# Substitutions in a minibinder against a Shinella DUF982 protein

Target, a DUF982 domain-containing protein from Shinella (possibly a single domain of it): MHSNSFQPEELTAVKAVYDDIVAQDWFDQTEEARLSFARYLIDTYSISAITSERFRKIVECSARTHYSRKR

Starting minibinder, 91 residues: MSLEEILEELEDIAEFFIKKFIAQPGDEQLQKNAIMFLFDYLKELLKENKDITEEEVKEILNRVKPYFSEKEFKELEKRVLKVVKKYKKLQ

The site was a mostly helical surface. The target's Tyr40, Thr44, Ile47, Phe55, Ile58 and Val59 formed a largely hydrophobic patch, bordered by Arg39 and Asp43, by the basic pair Arg54 and Lys57, and by Cys61, Ser62, His66 and Tyr67. The starting binder laid helix 2 across this surface, while helix 3 met the target's Ile47.

All structures and binding outcomes here are predictions from modeled interfaces, and none was measured. Each variant was built on the best design so far and compared with it.

## Tyr41Asp + Val64Asn

Tyr41Asp + Val64Asn was predicted to be deleterious. The binder's Tyr41, on helix 2, had rested against the target's Arg54 and Ile58, and its Val64, on helix 3, against Ile47. The variant could not be placed reliably on the target. Both substitutions put small polar groups beside isoleucines, which probably cost hydrophobic contact.

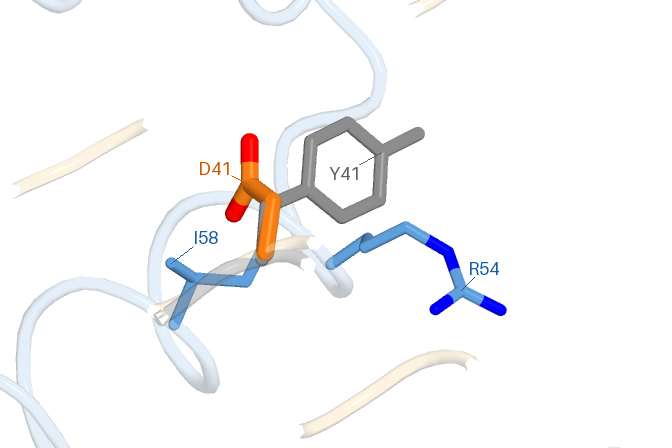
Tyr41Asp overlaid on the earlier pose near the target's Arg54 and Ile58, with the old side chain gray, the new one orange and target residues blue. Here and below, any dashes link polar atoms that lie close in one sampled model; the text follows the consensus of the predictions, so the two can differ.

## Pro66Asp + Tyr67Trp

Pro66Asp + Tyr67Trp scored below the starting design. On binder helix 3, Pro66 had made no lasting target contact, while Tyr67 had leaned on the target's Ile47. The new pose was too uncertain to interpret. A bulkier ring or a change in the helix after losing proline could have been responsible.

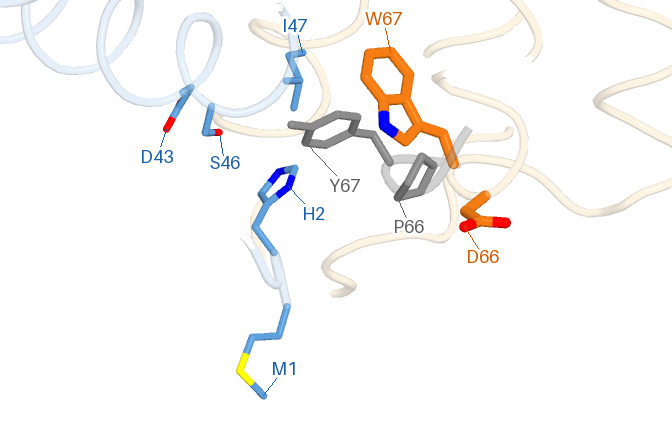
Tyr67Trp and Pro66Asp, with the target's Met1, His2, Asp43, Ser46 and Ile47.

## Phe37Met + Tyr41Gln + Arg63Leu

Phe37Met + Tyr41Gln + Arg63Leu underperformed in silico and gave no dependable binding geometry. The binder's Phe37 had filled the middle of the site, among the target's Tyr40, Thr44, Ile47, Ser48, Phe55, Ile58 and Val59. Binder Tyr41 had covered target Arg54 and Ile58, and binder Arg63 had touched Ile47. Trading the central ring for a flexible methionine was a plausible cause, though the three effects could not be separated.

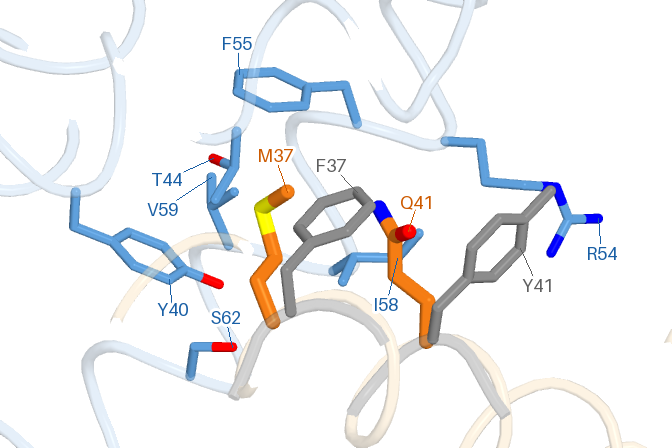
Phe37Met and Tyr41Gln overlaid on the earlier pose, with target residues including Tyr40, Arg54, Phe55 and Ile58.

## Glu44Val + Ile60Phe

Glu44Val + Ile60Phe was predicted to be beneficial, and both substitutions were carried forward. On binder helix 2, Glu44 had lain against the target's Cys61, whereas valine met Lys57 and Ile58. A compact nonpolar group probably suited the isoleucine and the hydrocarbon stem of the lysine. Position 60, on helix 3, had no consistent target contact before or after. Elsewhere, binder Asp40 picked up target Cys61, and binder Arg63 let go of Ile47.

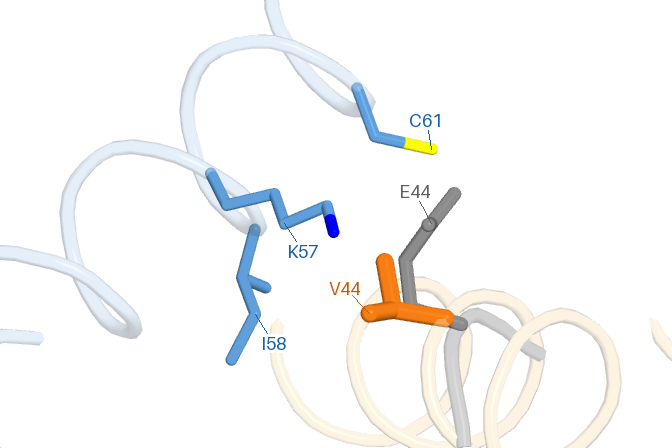
Glu44Val beside the target's Lys57, Ile58 and Cys61.

## Ala34Phe + Met36Glu

Ala34Phe + Met36Glu scored far below the best design so far, with no trustworthy pose. On binder helix 2, Ala34 had only grazed the target's Ile47, while Met36 had nestled against Tyr40 and His66. Methionine fits well against aromatic rings, and a carboxylate there may have been costly to shield from water. This pair alone could not show what the added phenylalanine did.

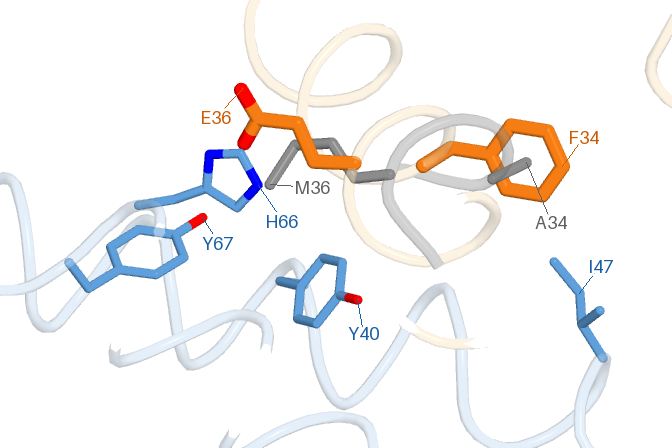
Met36Glu and Ala34Phe overlaid on the earlier pose, with the target's Tyr40, Ile47, His66 and Tyr67.

## Ala14Lys + Leu30Ile + Ala34Phe

Ala14Lys + Leu30Ile + Ala34Phe outperformed the best design so far by a wide margin in silico, and all three were kept. Lys14 reached from binder helix 1 to hydrogen-bond with the target's His66, where alanine had offered nothing. Binder Ile30 retained leucine's contact with target Asp43. Phe34 spread over the target's Asp43, Thr44 and Ile47, apparently filling space that alanine had left open. Binder Met36 also gained target Tyr67, while the salt bridge from binder Asp27 to target Arg39 disappeared.

No single substitution could claim the gain, but the presence of Phe34 here pointed to Met36Glu as the likelier problem in the previous variant.

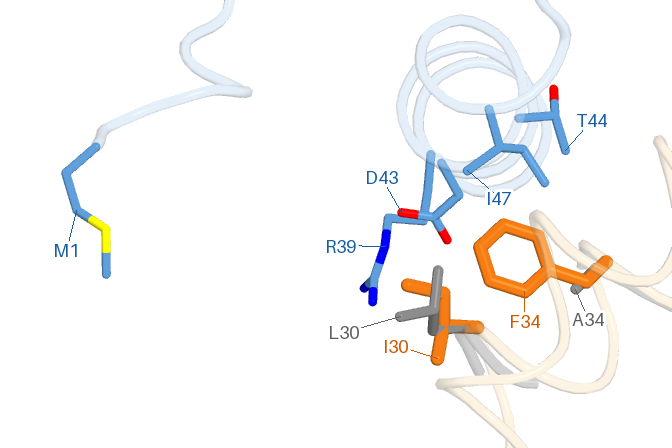
Leu30Ile and Ala34Phe, with target residues including Arg39, Asp43, Thr44 and Ile47.

## Asn33Asp + Phe37Asn

Asn33Asp + Phe37Asn was predicted to be strongly deleterious, and the binder's placement became uncertain. Its Asn33, on helix 2, had touched the target's Tyr40 and hydrogen-bonded to Asp43. Aspartate would have set one negative charge against another there, while asparagine at binder position 37 would have left the hydrophobic patch underfilled. Either could have explained the drop.

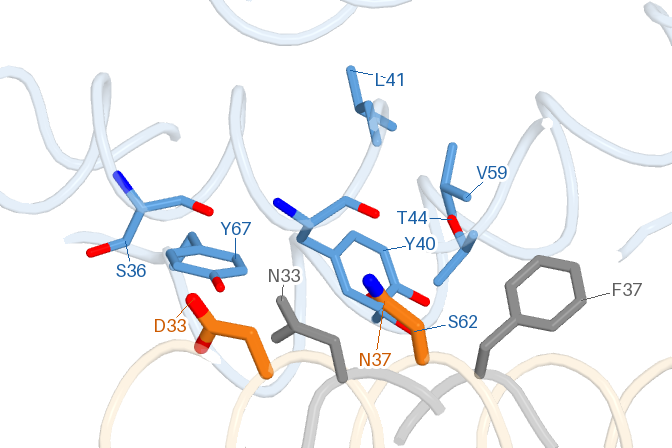
Phe37Asn and Asn33Asp overlaid on the earlier pose, with target residues including Tyr40, Thr44 and Val59.

## Glu11Asp + Phe60Tyr

Glu11Asp + Phe60Tyr was predicted to be neutral and was not retained. Shortening Glu11, on binder helix 1, removed a faint contact with the target's Thr65. Binder Phe60 had by now settled against target Ile47; tyrosine met Ser48 instead, and binder Val64 took up contact with Ile47. This edge of the interface seemed able to exchange one contact for another.

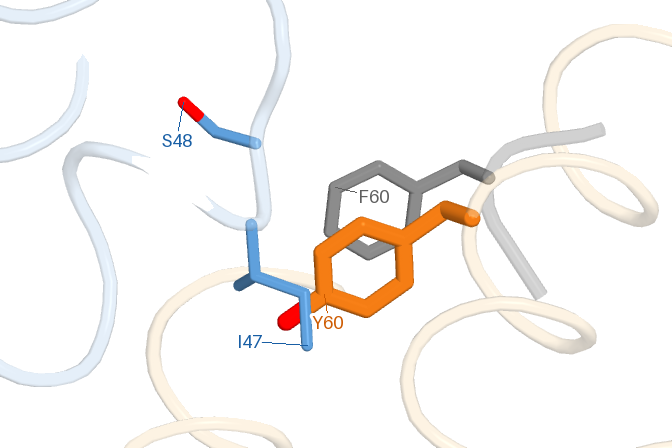
Phe60Tyr beside the target's Ile47 and Ser48.

## Phe37Met + Asp40Pro + Glu48Arg

Phe37Met + Asp40Pro + Glu48Arg underperformed badly in silico, leaving no credible pose. Besides losing the central ring, the binder gave up Asp40, which had touched the target's Cys61 and hydrogen-bonded to Ser62, and Glu48, which had formed a salt bridge with Lys57. Proline tends to distort a helix, and arginine would have faced a positively charged patch, so each substitution was a reasonable suspect.

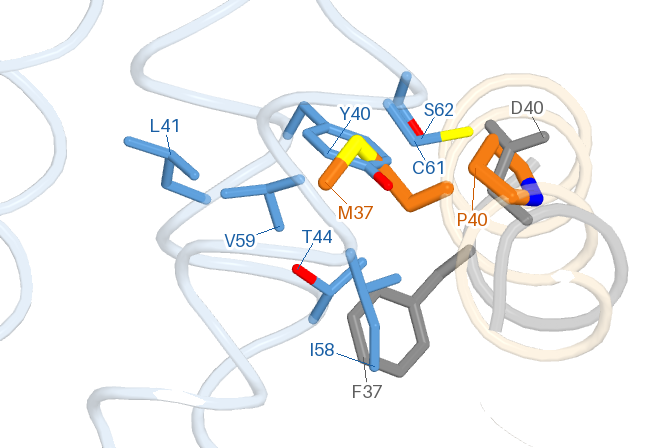
Phe37Met and Asp40Pro overlaid on the earlier pose, with target residues including Tyr40, Ile58, Cys61 and Ser62.

## Gln24Arg + Leu46Met

Gln24Arg + Leu46Met scored above the best design so far and was carried forward. Neither binder position 24, in a loop, nor position 46, on helix 2, made a persistent target contact before or after. The contacts did not explain this gain.

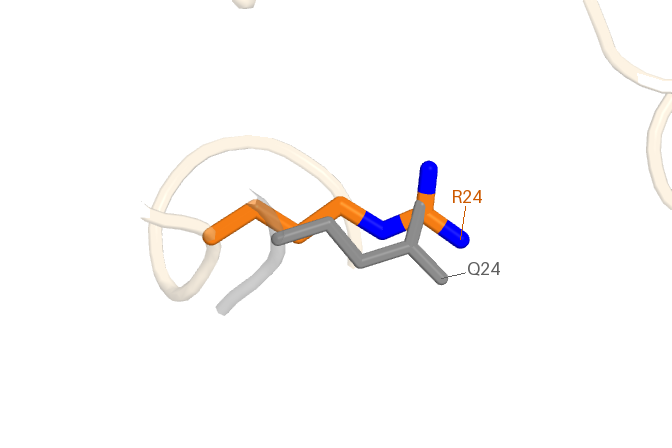
Gln24Arg, with no target residue near enough to be drawn.

## Tyr41Gln + Val83Ile

Tyr41Gln + Val83Ile was predicted to be beneficial, and the pair was adopted. Binder Gln41 kept the contact that tyrosine had made with the target's Ile58, while position 83, on helix 4, stayed clear of the target. The contacts offered no clear reason for the improvement. They did suggest that position 41 needed no ring, and that glutamine, longer than the aspartate tried earlier and uncharged, could still cover the isoleucine.

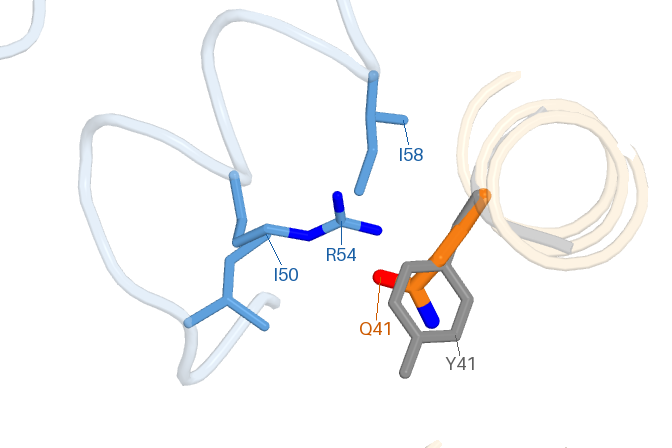
Tyr41Gln with the target's Ile50, Arg54 and Ile58.

## Phe34Ser + Met36Lys

Phe34Ser + Met36Lys scored below the best design so far. Binder Phe34 had covered the target's Asp43 and Ile47, but serine merely brushed Ile47. Binder Lys36 preserved methionine's contacts with target Tyr40 and His66 and met Tyr67 through a hydrogen bond.

Although binder Gln29 gained target Arg39, helix 3 lost both Phe60's contact with target Ile47 and a hydrogen bond that Arg63 had come to make with that residue's backbone. A looser hold around Ile47 was a likely explanation, though the new charge may also have mattered.

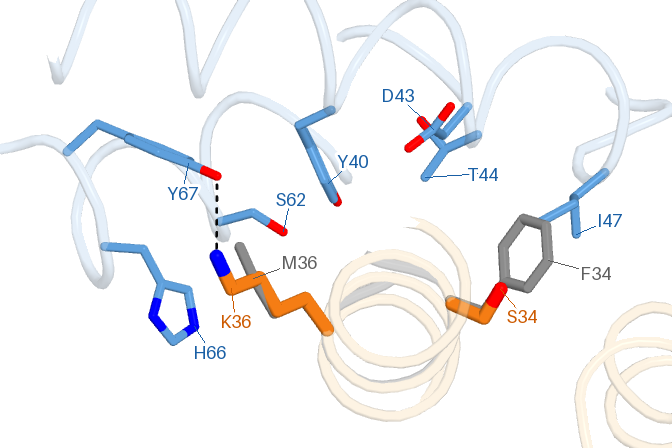
Met36Lys and Phe34Ser, with target residues including Tyr40, Asp43, Ile47, His66 and Tyr67.

## Lys14Ala + Arg63Lys

Lys14Ala + Arg63Lys was predicted to be strongly deleterious. Binder Ala14 could not reach the target's His66, and Lys63 did not reproduce arginine's hydrogen bond to the Ile47 backbone, despite having the same charge. Binder Phe34, Met36 and Phe60 also lost contact with target Asp43, Tyr67 and Ile47, respectively.

New contacts from binder Glu11 to target Thr65, and from binder Asp27 and Gln29 to target Arg39, did not compensate. The lost hydrogen bonds may have been steadying opposite sides of the interface.

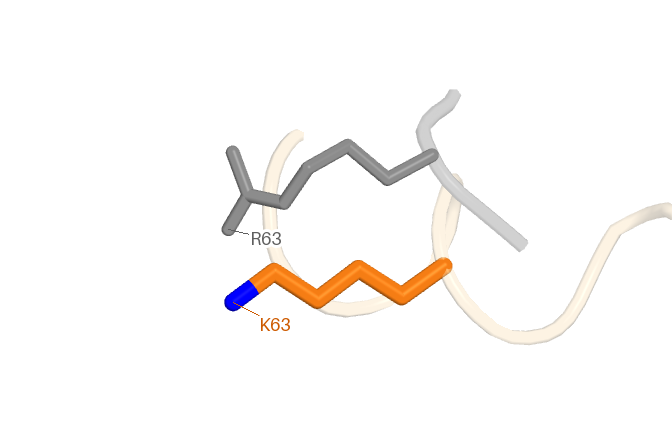
Arg63Lys with the old binder overlaid on the new pose and no target residue near enough to be drawn.

## Phe34Val + Phe37Leu + Leu45Val

Phe34Val + Phe37Leu + Leu45Val underperformed in silico. Binder Val34 only skimmed the target's Thr44 and Ile47. Leu37 met target Thr44, Ile47 and Ser48 but no longer reached Tyr40, Phe55, Ile58 or Val59. Binder position 45 remained marginal to target Arg54, and binder Tyr67 regained Ile47. All the replacements were hydrophobic, which suggested that size and shape mattered as well as nonpolar character.

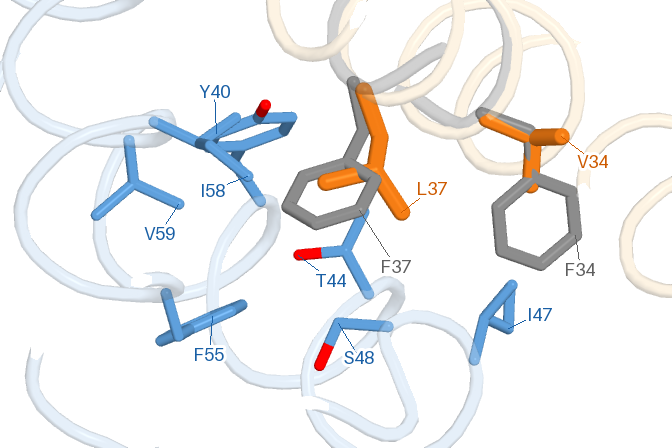
Phe37Leu and Phe34Val, with target residues including Tyr40, Thr44, Ile47, Phe55 and Ile58.

## Ile30Phe + Phe34Trp + Phe37Met

Ile30Phe + Phe34Trp + Phe37Met scored far below the best design so far. Binder Phe30 still touched the target's Asp43, but Trp34 lost that residue and kept only Ile47. Met37 held target Tyr40, Thr44, Phe55 and Ile58 while giving up Ser48 and Val59, and binder Gln29 gained target Arg39. Larger rings at 30 and 34 added no contacts of their own, and methionine appeared to fill the center less completely.

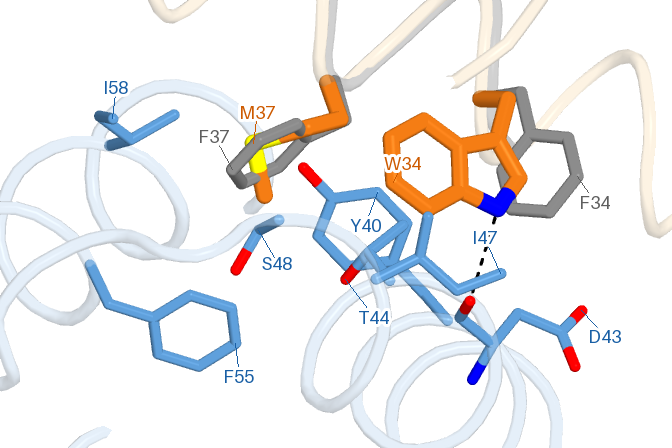
Phe37Met and Phe34Trp, with target residues including Tyr40, Asp43, Ile47, Phe55 and Ile58.

## Gln41Tyr + Glu48Asn + Ile83Val

Gln41Tyr + Glu48Asn + Ile83Val was predicted to be deleterious. The restored binder Tyr41 touched the target's Ile58 and hydrogen-bonded to Arg54, while position 83 remained remote. Binder Asn48 lost glutamate's salt bridges to target Arg54 and Lys57. Binder Val44 also lost Lys57, and binder Arg63 gained a hydrogen bond to the backbone of target Ser48. The missing negative charge was a plausible cause, but the variant also undid an earlier beneficial pair.

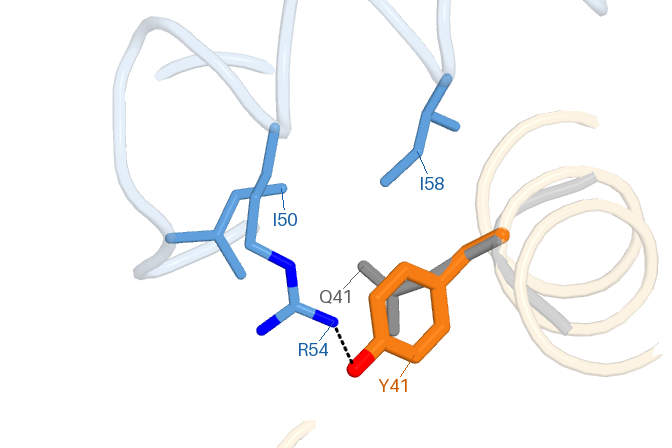
Gln41Tyr with the target's Ile50, Arg54 and Ile58.

## Val44Glu + Arg63Leu

Val44Glu + Arg63Leu underperformed by a large margin in silico. Binder Val44 had sat against the target's Lys57 and Cys61, whereas glutamate made only glancing contact with these and Arg54, forming no salt bridge despite the nearby positive charges. Binder Leu63 grazed target Ile47, but its side chain could not donate a hydrogen bond to the backbone as arginine had. Both losses may have contributed.

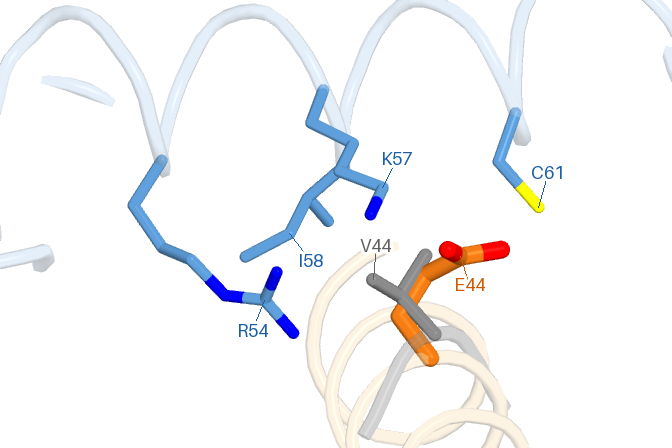
Val44Glu with the target's Arg54, Lys57, Ile58 and Cys61.

## The resulting design

The best design overall carried Ala14Lys + Gln24Arg + Leu30Ile + Ala34Phe + Tyr41Gln + Glu44Val + Leu46Met + Ile60Phe + Val83Ile. It scored far above the starting design, with a confidently modeled interface.

Its sequence: MSLEEILEELEDIKEFFIKKFIARPGDEQIQKNFIMFLFDQLKVLMKENKDITEEEVKEFLNRVKPYFSEKEFKELEKRVLKIVKKYKKLQ

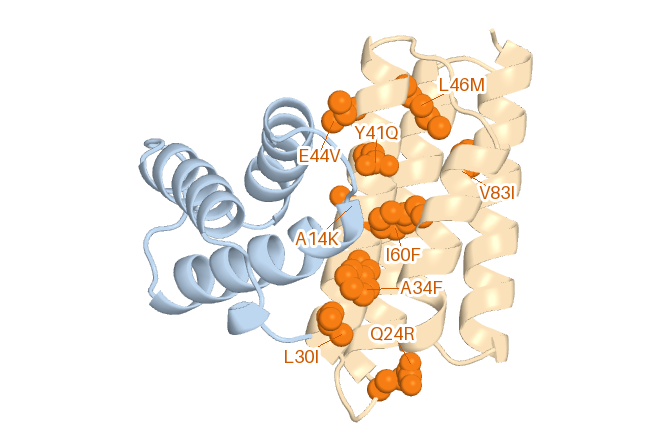
The final complex, with the target pale blue, the binder pale orange and side chains that differ from the start as orange spheres.

## What this target wants from a binder

The predictions favored a helix with phenylalanine at binder position 37, filling the patch around the target's Tyr40, Phe55, Ile58 and Val59, and another at 34, covering Asp43 and Ile47. Around these, they favored binder Met36 against the target's Tyr40, His66 and Tyr67, and a small nonpolar binder Val44 against Lys57 and Cys61. Binder positions 41 and 60 appeared more tolerant, accepting glutamine or tyrosine and phenylalanine or tyrosine, respectively.

At the rim, the favored polar pairings were binder Lys14 with target His66, binder Asn33 with target Asp43, binder Asp40 with target Ser62, binder Glu48 with target Arg54 and Lys57, and binder Arg63 with the target's Ile47 backbone. Contact with the target's Arg39 appeared dispensable.

The predictions argued against replacing either central phenylalanine, placing charges at binder positions 36 or 44, setting like charges opposite the target's Asp43 or its basic pair, putting proline in helix 2, and replacing Arg63. Every variant combined substitutions, so these individual preferences remain inferences.